# Mutating a minibinder against ribosome-binding factor A

The target is ribosome-binding factor A from Gammaproteobacteria.

Target sequence: MQGVDRTRRVAQAIAEELPAALREVKDPRVTGLITIHGVTVSRDLGVAKVRFDVLGGADTAAAVAGLHHAAGFLRSRLATALRLRRMPELRFELDPPSRIEDLLRRIGAEGGAA

Starting binder sequence: DDDEEFSHALLVFAERLKSMEVEEGPNGYFIVDIYLDDKDGPKEIIIIFKNKKEAEEFAEKVEKELEKALSQ

Here is the predicted structure of the unmutated complex.
């Protein structure tokens, strides 16, 4: 019981802080619409699965590669912000976009020509 | 077709939108930060732009579309 509560608290904390950490990523491939759909953490706190989507950027595959490249930085940044002694390894899983994400992509695309 | 679905999606978005802000990020990047009230609790969407002009233009387009949808 206690272990389940801890994994939920860690997952929630990661989900809440991850957008702020993403804003600090310097990899030029990480641009466009980035949405965190959810985080789950393994019972032993070894792995955090981050479900996300990337839309509206120049190249979705490049953005995904940039996130994987930044995973170590993101892990360290989160560990510091959340004051965790045992910080899970981040594993990113791409999710299908929501209706709102598709809407935002369409709005952004209208001004992109020129 | 597309226009009716687009307008309906805008109304749903307007109902759930809590805030939208343009913020300067590190290294000269600009971010449109969107907070939504969703069925599964608050959601945050970030959109990262390489410069201020693009971020502000995007935010303006969103505001314009919301105004049109809400005013009929």
């Amino acid at each position: 019981m206690q272990g389940v509560d801890r994994t939920r608290r860690v997952a929630q904390a990661i989900a809440e802080e991850l957008p702020a950490a993403l804003r600090e990523v310097k990899d030029p491939r990480v641009t466009g619409l980035i949405t965190i759909h959810g985080v789950t953490v393994s019972r032993d706190l070894g792995v955090a699965k981050v479900r996300f989507d990337v839309l509206g950027g120049a190249d979705t595959a490049a953005a995904v590669a940039g996130l994987h490249h930044a995973a170590g930085f993101l892990r360290s940044r989160l560990a510091t912000a959340l004051r965790l002694r045992r910080m899970p390894e981040l594993r990113f899983e791409l999710d299908p976009p929501s209706r709102i994400e598709d809407l935002l992509r369409r709005i952004g695309a209208e001004g992109g020509a020129a | 077709d597309d226009d009716e679905e687009f307008s309906h999606a805008l109304l749903v978005f307007a109902e759930r939108l809590k805030s939208m802000e343009v913020e300067e990020g590190p290294n000269g990047y600009f971010i449109v930060d969107i907070y939504l009230d969703d069925k599964d609790g608050p959601k945050e969407i970030i959109i990262i732009f390489k410069n201020k002009k693009e971020a502000e233009e995007f935010a303006e387009k969103v505001e314009k579309e919301l105004e049109k949808a809400l005013s009929q």

All structures and binding changes described here are computed predictions, not laboratory measurements.

## 1. P26W and V62F

Predicted binding for the P26W, V62F variant is far weaker than for the starting design, which remains the current lead. In that design, binder Pro26 rests against target Arg23 and Glu24, while Val62, in the binder's second helix, meets target Ile107. Both replacements are bulky aromatics that may crowd these sites, but the variant cannot be placed reliably enough to tell.

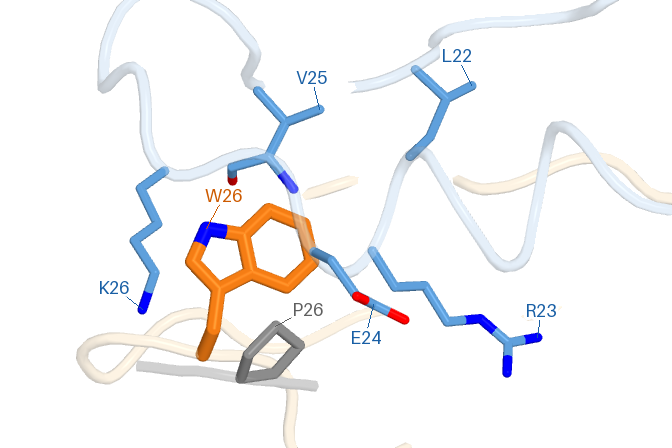
P26W beside target Arg23 and Glu24, with the old side chain gray, the new one orange and target residues blue. Here and below, any dashes link polar atoms that lie close in one sampled model; the text goes by what most predictions agree on, which may be fewer bonds.

## 2. N27Q, E44T and F58S

The computed outcome of N27Q, E44T and F58S is a loss of binding, so none is kept. Binder position 27 still touches target Lys26, and Thr44 adds a backbone hydrogen bond to target Ile36. In the second helix, however, Ser58 trades the phenylalanine's packing against target Leu104 and Gly108 for contact with Ala109, including a hydrogen bond. The new bonds may not repay the lost nonpolar burial.

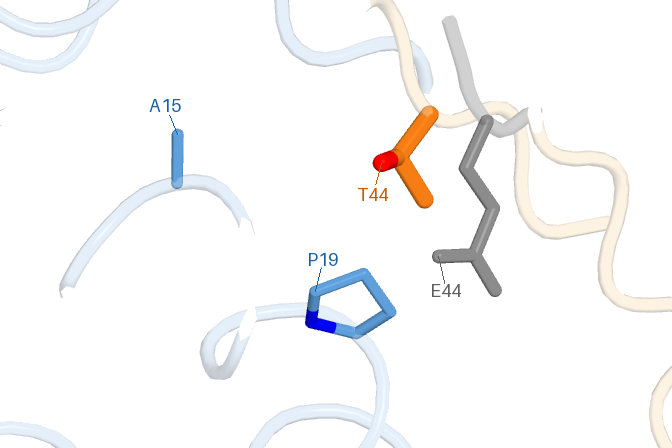
E44T with target Ala15 and Pro19.

## 3. E44R and I46K

When E44R and I46K are introduced, the modelled complex is much weaker, with no dependable arrangement. In the current lead, these third-strand positions face target Pro19, Leu22 and Ile34, and binder Ile46 pairs its backbone with that of Ile34. Positive charges plausibly suit this nonpolar patch poorly, especially with target Arg23 nearby.

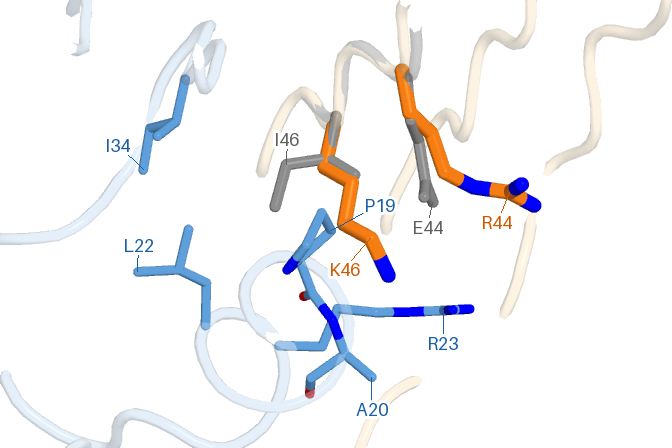
I46K and E44R laid onto the earlier design's pose, near target Pro19, Leu22, Arg23 and Ile34.

## 4. I31L, K50Y and K61Q

Given I31L, K50Y and K61Q, binding is expected to be greatly diminished. Beforehand, binder Ile31 lies against target Arg23, loop residue Lys50 meets target Thr31, and Lys61 only grazes the target around Ile107. The variant's placement is uncertain, so its contacts cannot explain the loss.

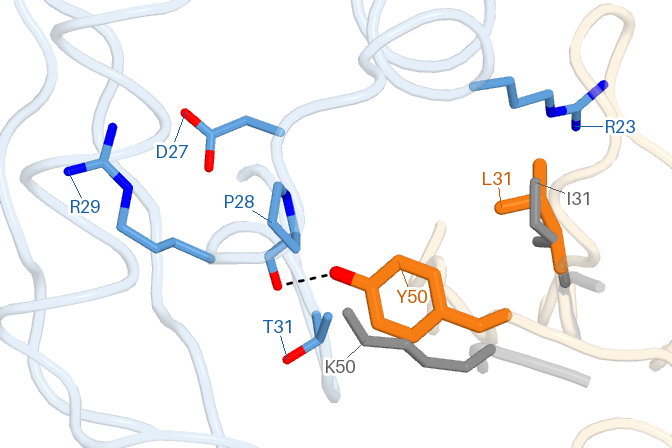
K50Y and I31L with target Arg23, Pro28 and Thr31.

## 5. I31V, L36K and I48V

For I31V, L36K and I48V, the prediction is a large loss of affinity and no well-defined complex. The valines shorten binder side chains that touched target Arg23 and Thr31, while Lys36 puts a charge where a second-strand leucine met target Ile100. Either reduced packing or the cost of burying a charge could contribute.

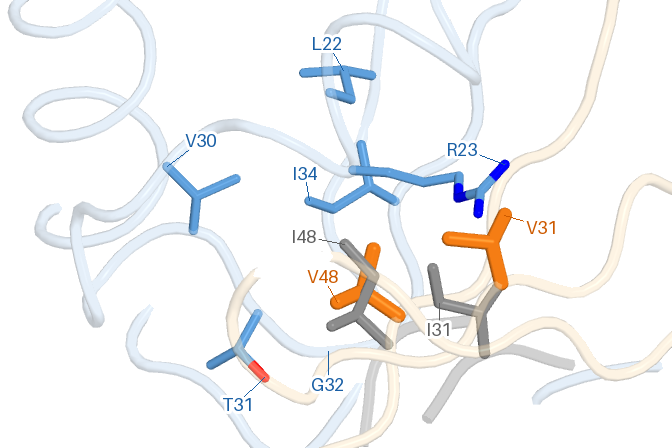
I48V and I31V with target Arg23, Thr31 and Gly32.

## 6. L10F and I45V

Computed binding strength for the L10F, I45V variant falls far below that of the current lead. Leu10, in the binder's first helix, originally contacts target Leu103, and Ile45, in its third strand, bridges target Leu33 and Leu104. Both mutations preserve nonpolar character, which suggests that shape matters too, although no trustworthy structure shows how.

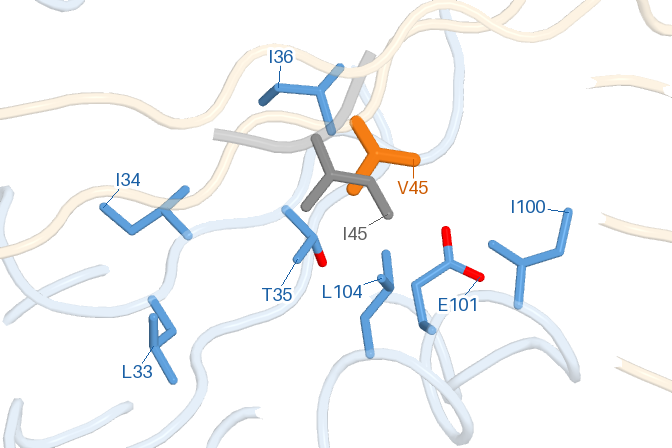
I45V among target Leu33, Ile100 and Leu104.

## 7. P26D and L36F

The predicted outcome of P26D and L36F is a severe loss of binding, leaving the binder's position unresolved. Aspartate brings negative charge to where binder Pro26 touched target Arg23 and Glu24, and it removes proline's backbone restraint. Phenylalanine adds bulk opposite target Ile100. Either change might disturb the fit.

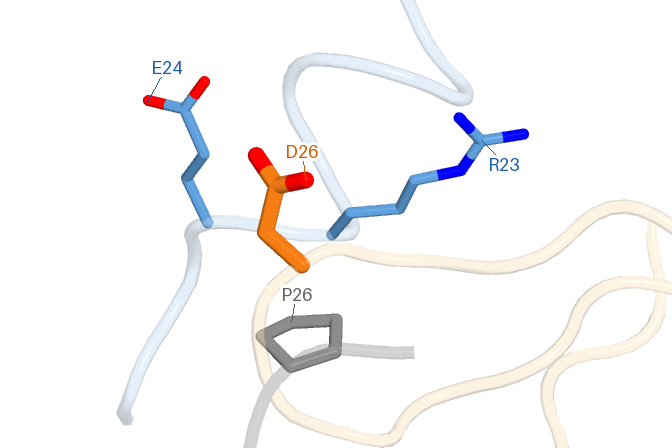
P26D beside target Arg23 and Glu24.

## 8. E23L, I47V and K61V

With E23L, I47V and K61V in place, the complex is predicted to be weaker. Binder Glu23, in the first strand, forms a salt bridge with target Arg23, which the leucine merely brushes. Val47 retains contact with target Leu33, and Val61 gains packing against target Ile107 and Gly111. The missing salt bridge is a plausible cause, though it is not isolated.

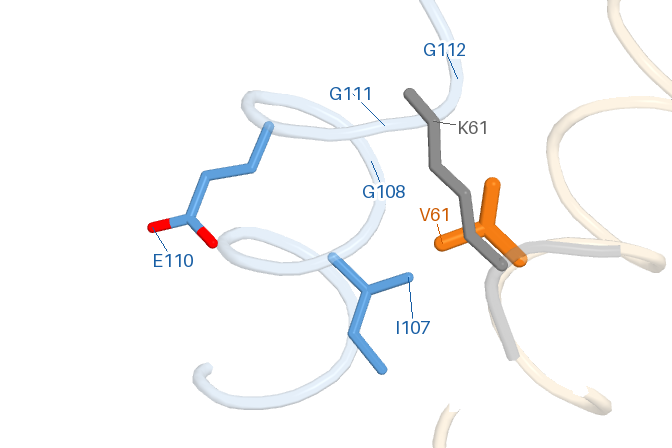
K61V near target Ile107, Glu110 and Gly111.

## 9. L10A and K50R

Given L10A and K50R, the expectation is diminished binding. Binder Arg50 exchanges packing on target Thr31 for a hydrogen bond to the backbone of Pro28, and binder Lys61 gains a salt bridge with target Glu110. Ala10 still reaches target Leu103, but its neighbor Ala9 no longer does. Thinner coverage of that leucine may outweigh the polar gains.

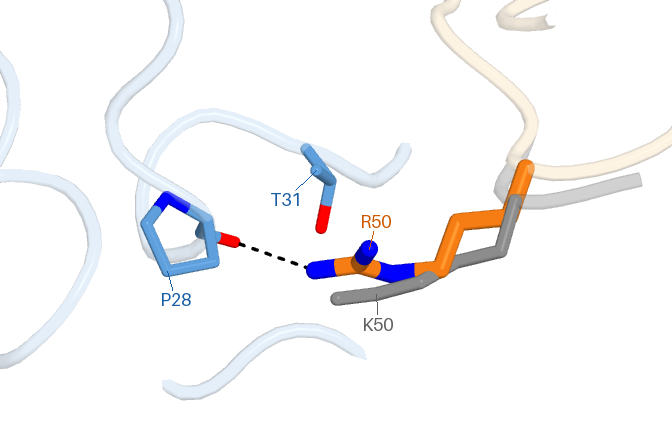
K50R with target Pro28 and Thr31.

## 10. N27S and I47A

For N27S and I47A, predicted affinity is essentially unchanged, and the starting design stays the current lead. Binder Ser27 keeps the loop's contact with target Lys26, adds Glu24 and hydrogen-bonds to the backbone of Arg23. Ala47 still touches target Leu33. A large side chain therefore seems dispensable at binder position 47, unless the serine masks a cost.

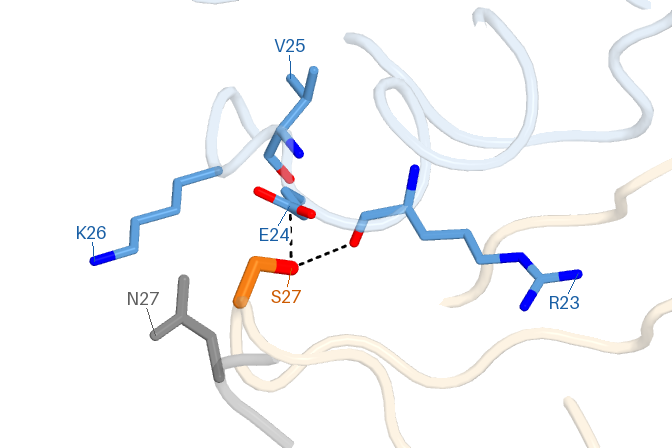
N27S beside target Arg23, Glu24 and Lys26.

## 11. F13L and I46L

Modelled binding for the F13L, I46L variant is stronger, and it becomes the current lead. In the binder's first helix, Phe13 spanned target Ile100, Leu103 and Leu104, whereas Leu13 meets only Leu103. Binder Leu46 preserves the backbone bond to target Ile34 and the contact with Leu22, but its other packing shifts from Ile34 to Pro19. The gain may reflect a better fit, since contact is no broader, and neither mutation can be credited alone.

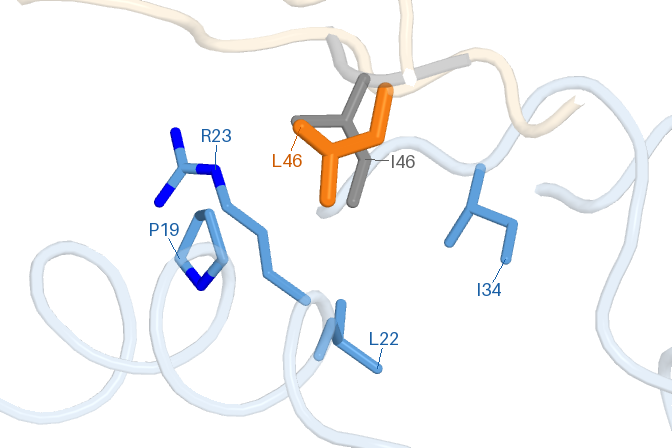
I46L among target Pro19, Leu22, Arg23 and Ile34.

## 12. Y29K, L46M and I47G

The computed outcome of Y29K, L46M and I47G is a gain in binding, and all three pass into the current lead. Binder Tyr29, in the second strand, lay against target Pro28 and Thr31 and bonded to the Pro28 backbone. Lys29 instead hydrogen-bonds to the backbone of target Val25, Asp27 and Val30, a loop whose carbonyl oxygens should suit an ammonium group.

Binder Met46 extends its packing to target Arg23. Gly47 nearly withdraws from target Leu33 and leaves Leu104, while binder Phe58 now reaches Leu33. Removing one side chain may thus let another settle against the target.

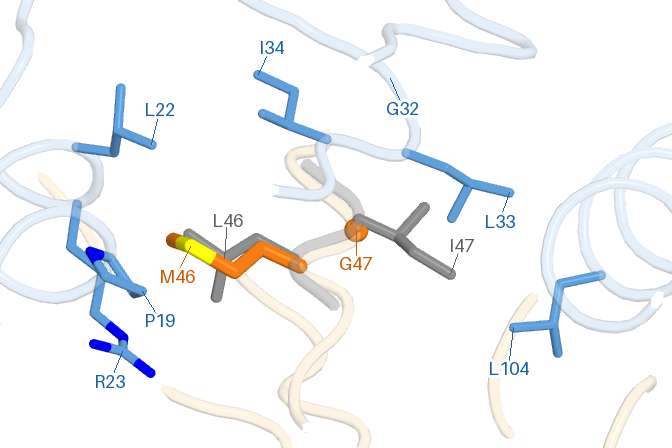
L46M and I47G with target Leu22, Arg23, Leu33 and Leu104.

## 13. E44S and V62Q

When E44S and V62Q are introduced, the predicted complex is weaker, and neither is retained. Binder Glu44 covers target Pro19 and, in the current lead, forms a salt bridge with Arg23; serine gives up both. Gln62 keeps contact with target Leu104, bonds to its backbone and reaches Ile107. These additions may not offset the losses at binder position 44, or the cost of placing an amide among nonpolar groups.

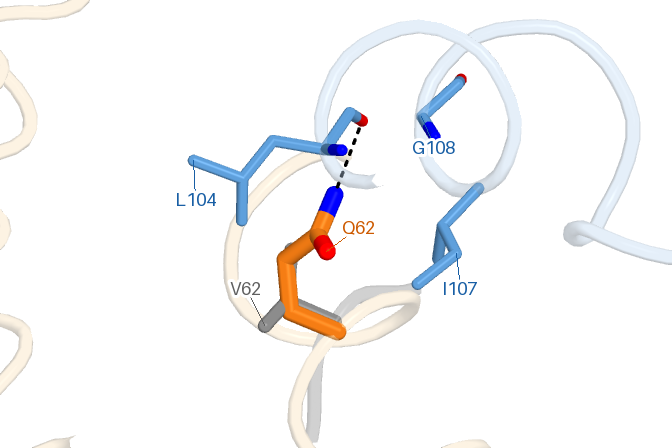
V62Q near target Leu104, Ile107 and Gly108.

## 14. L10W and M46E

Given L10W and M46E, binding is expected to drop sharply. Binder Glu46 keeps the backbone bond to target Ile34 and forms a salt bridge with Arg23, but abandons Leu22. Trp10 reaches target Ile107 as well as Leu103, while binder Phe6 loses the former and Leu13 the latter. The tryptophan may displace its neighbors, and a salt bridge may be a poor substitute for nonpolar packing.

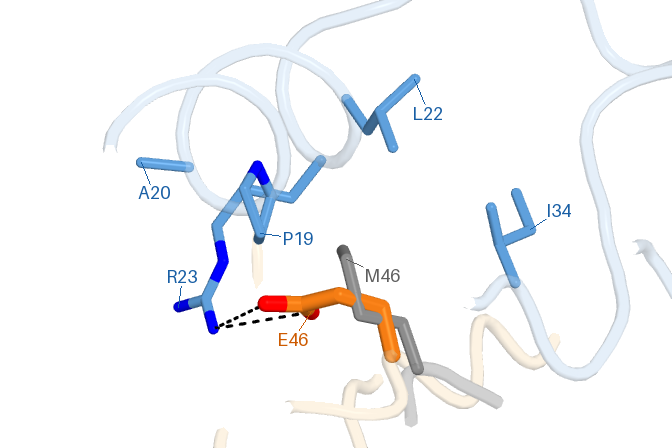
M46E with target Pro19, Leu22, Arg23 and Ile34.

## 15. L13S, I34F and I48L

For L13S, I34F and I48L, the prediction is a steep fall in affinity without a credible bound structure. In the current lead, binder Leu13 and Ile34 cover target Leu103 and Leu104, respectively, and binder Ile48 lies on target Val30 and Thr31 while bonding to the Gly32 backbone. Serine removes nonpolar surface and the other mutations reshape it, but their effects cannot be separated.

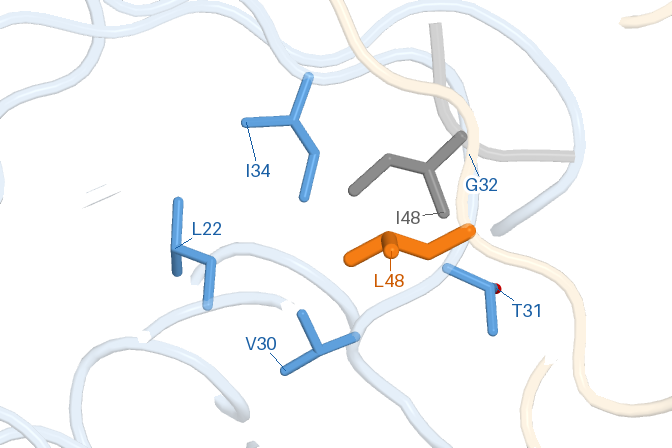
I48L beside target Val30, Thr31 and Gly32.

## 16. F6M, P42A and I48W

Predicted binding strength for the F6M, P42A, I48W variant is lower than for the current lead. Binder Trp48 adds packing on target Leu22, Arg23 and Ile34. Meanwhile, Met6 loses target Ile107, Ala42 gives up the loop's contact with target Thr35 and His37, and binder Lys29 loses its bond to target Val25. Wider contact at one position apparently fails to compensate for losses elsewhere.

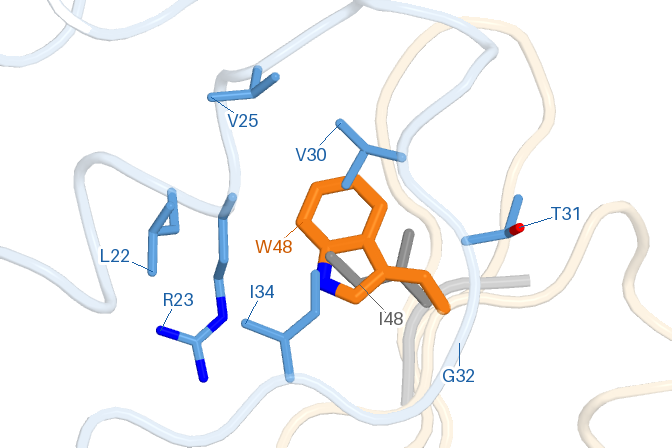
I48W among target Leu22, Arg23, Val30 and Ile34.

## 17. F6L, P42N and G47D

The modelled outcome of F6L, P42N and G47D is a large loss of binding, with no reliable docking. Leucine removes the binder's aromatic ring that spanned target Leu103, Arg106 and Ile107, and asparagine replaces the proline beside target Thr35 and His37. Asp47 could also be costly, because it introduces charge near nonpolar target Leu33.

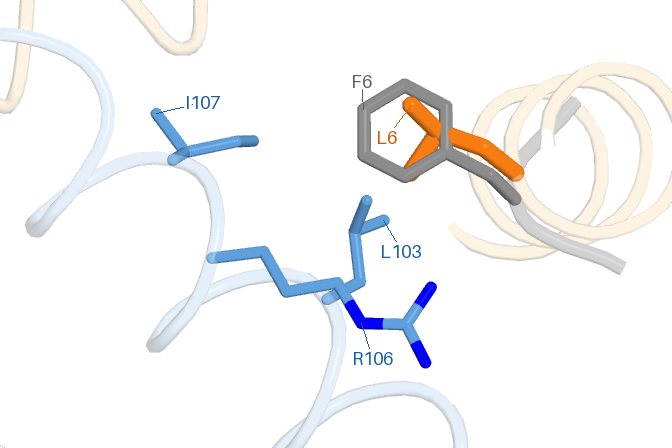
F6L with target Leu103, Arg106 and Ile107.

## 18. A9N and M46L

With A9N and M46L introduced, the computed complex is tighter, and this variant becomes the current lead. Asn9, in the binder's first helix, touches target Leu103 as alanine did. Leu46 retains methionine's packing on target Pro19, Leu22 and Arg23 and its backbone bond to Ile34. The contacts do not explain the gain, although the less flexible leucine may lose less freedom on binding.

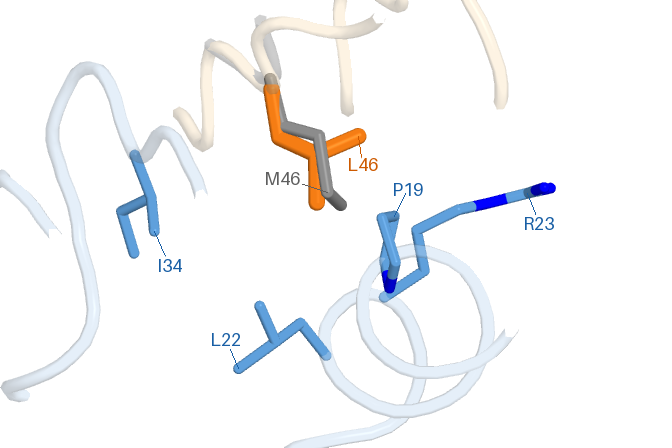
M46L among target Pro19, Leu22, Arg23 and Ile34.

## 19. V12L, G25L and K29Q

Given V12L, G25L and K29Q, expected binding is much diminished, and the current lead stands. Binder Val12 contacts target Ile100 and Gly25 skims target Arg23, so leucines could crowd either site. Gln29 lacks the charged group that lysine offers to the backbone of target Val25, Asp27 and Val30. The variant's placement is too uncertain to distinguish these explanations.

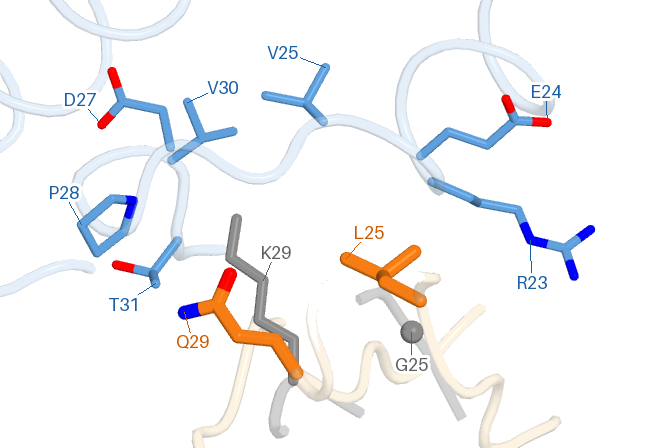
K29Q and G25L laid onto the earlier design's pose, near target Arg23, Val25, Asp27 and Val30.

## The final design and what the target favors

The best design is variant 18, which carries A9N, F13L, Y29K, I46L and I47G. It has a confidently modelled interface and is predicted to bind far better than the starting design.

Final binder sequence: DDDEEFSHNLLVLAERLKSMEVEEGPNGKFIVDIYLDDKDGPKEILGIFKNKKEAEEFAEKVEKELEKALSQ

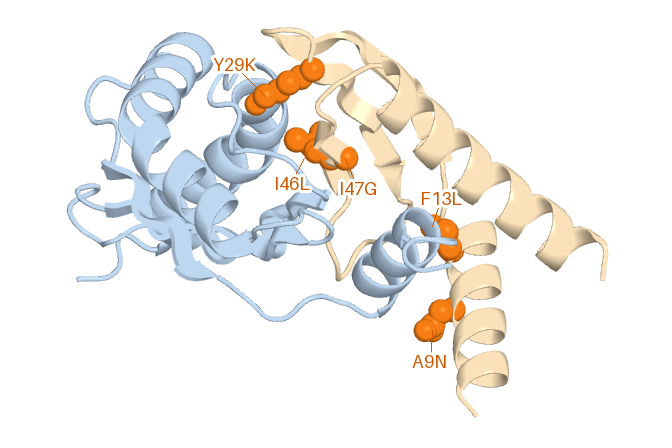
The whole final complex, with the target pale blue, the binder pale orange and side chains that differ from the start as orange spheres.

Because every variant combines mutations, preferences at single positions are inferences. The predictions favor a binder strand whose positions 46 and 48 pair with the backbone of target Ile34 and Gly32. Position 46 suits a nonpolar side chain such as leucine or methionine against target Pro19, Leu22 and Arg23. Isoleucine persists at binder positions 45 and 48, while 47 can be as small as glycine.

The target helix bearing Ile100, Leu103, Leu104 and Ile107 favors mostly nonpolar cover, supplied by binder Phe6, Leu10, Val12, Leu13, Ile34, Phe58 and Val62. Polar contacts complete the interface: binder Lys29 addresses the backbone of the target loop from Val25 to Val30, and binder Glu23 and Asp33 pair with target Arg23.

The predictions disfavor variants that place charge at binder positions 36, 46 or 47, resize Leu10, or replace Phe6, Pro26, Glu44, Ile48 or Val62. Overall, they favor preserved backbone pairing and closely fitting nonpolar side chains over added aromatic bulk.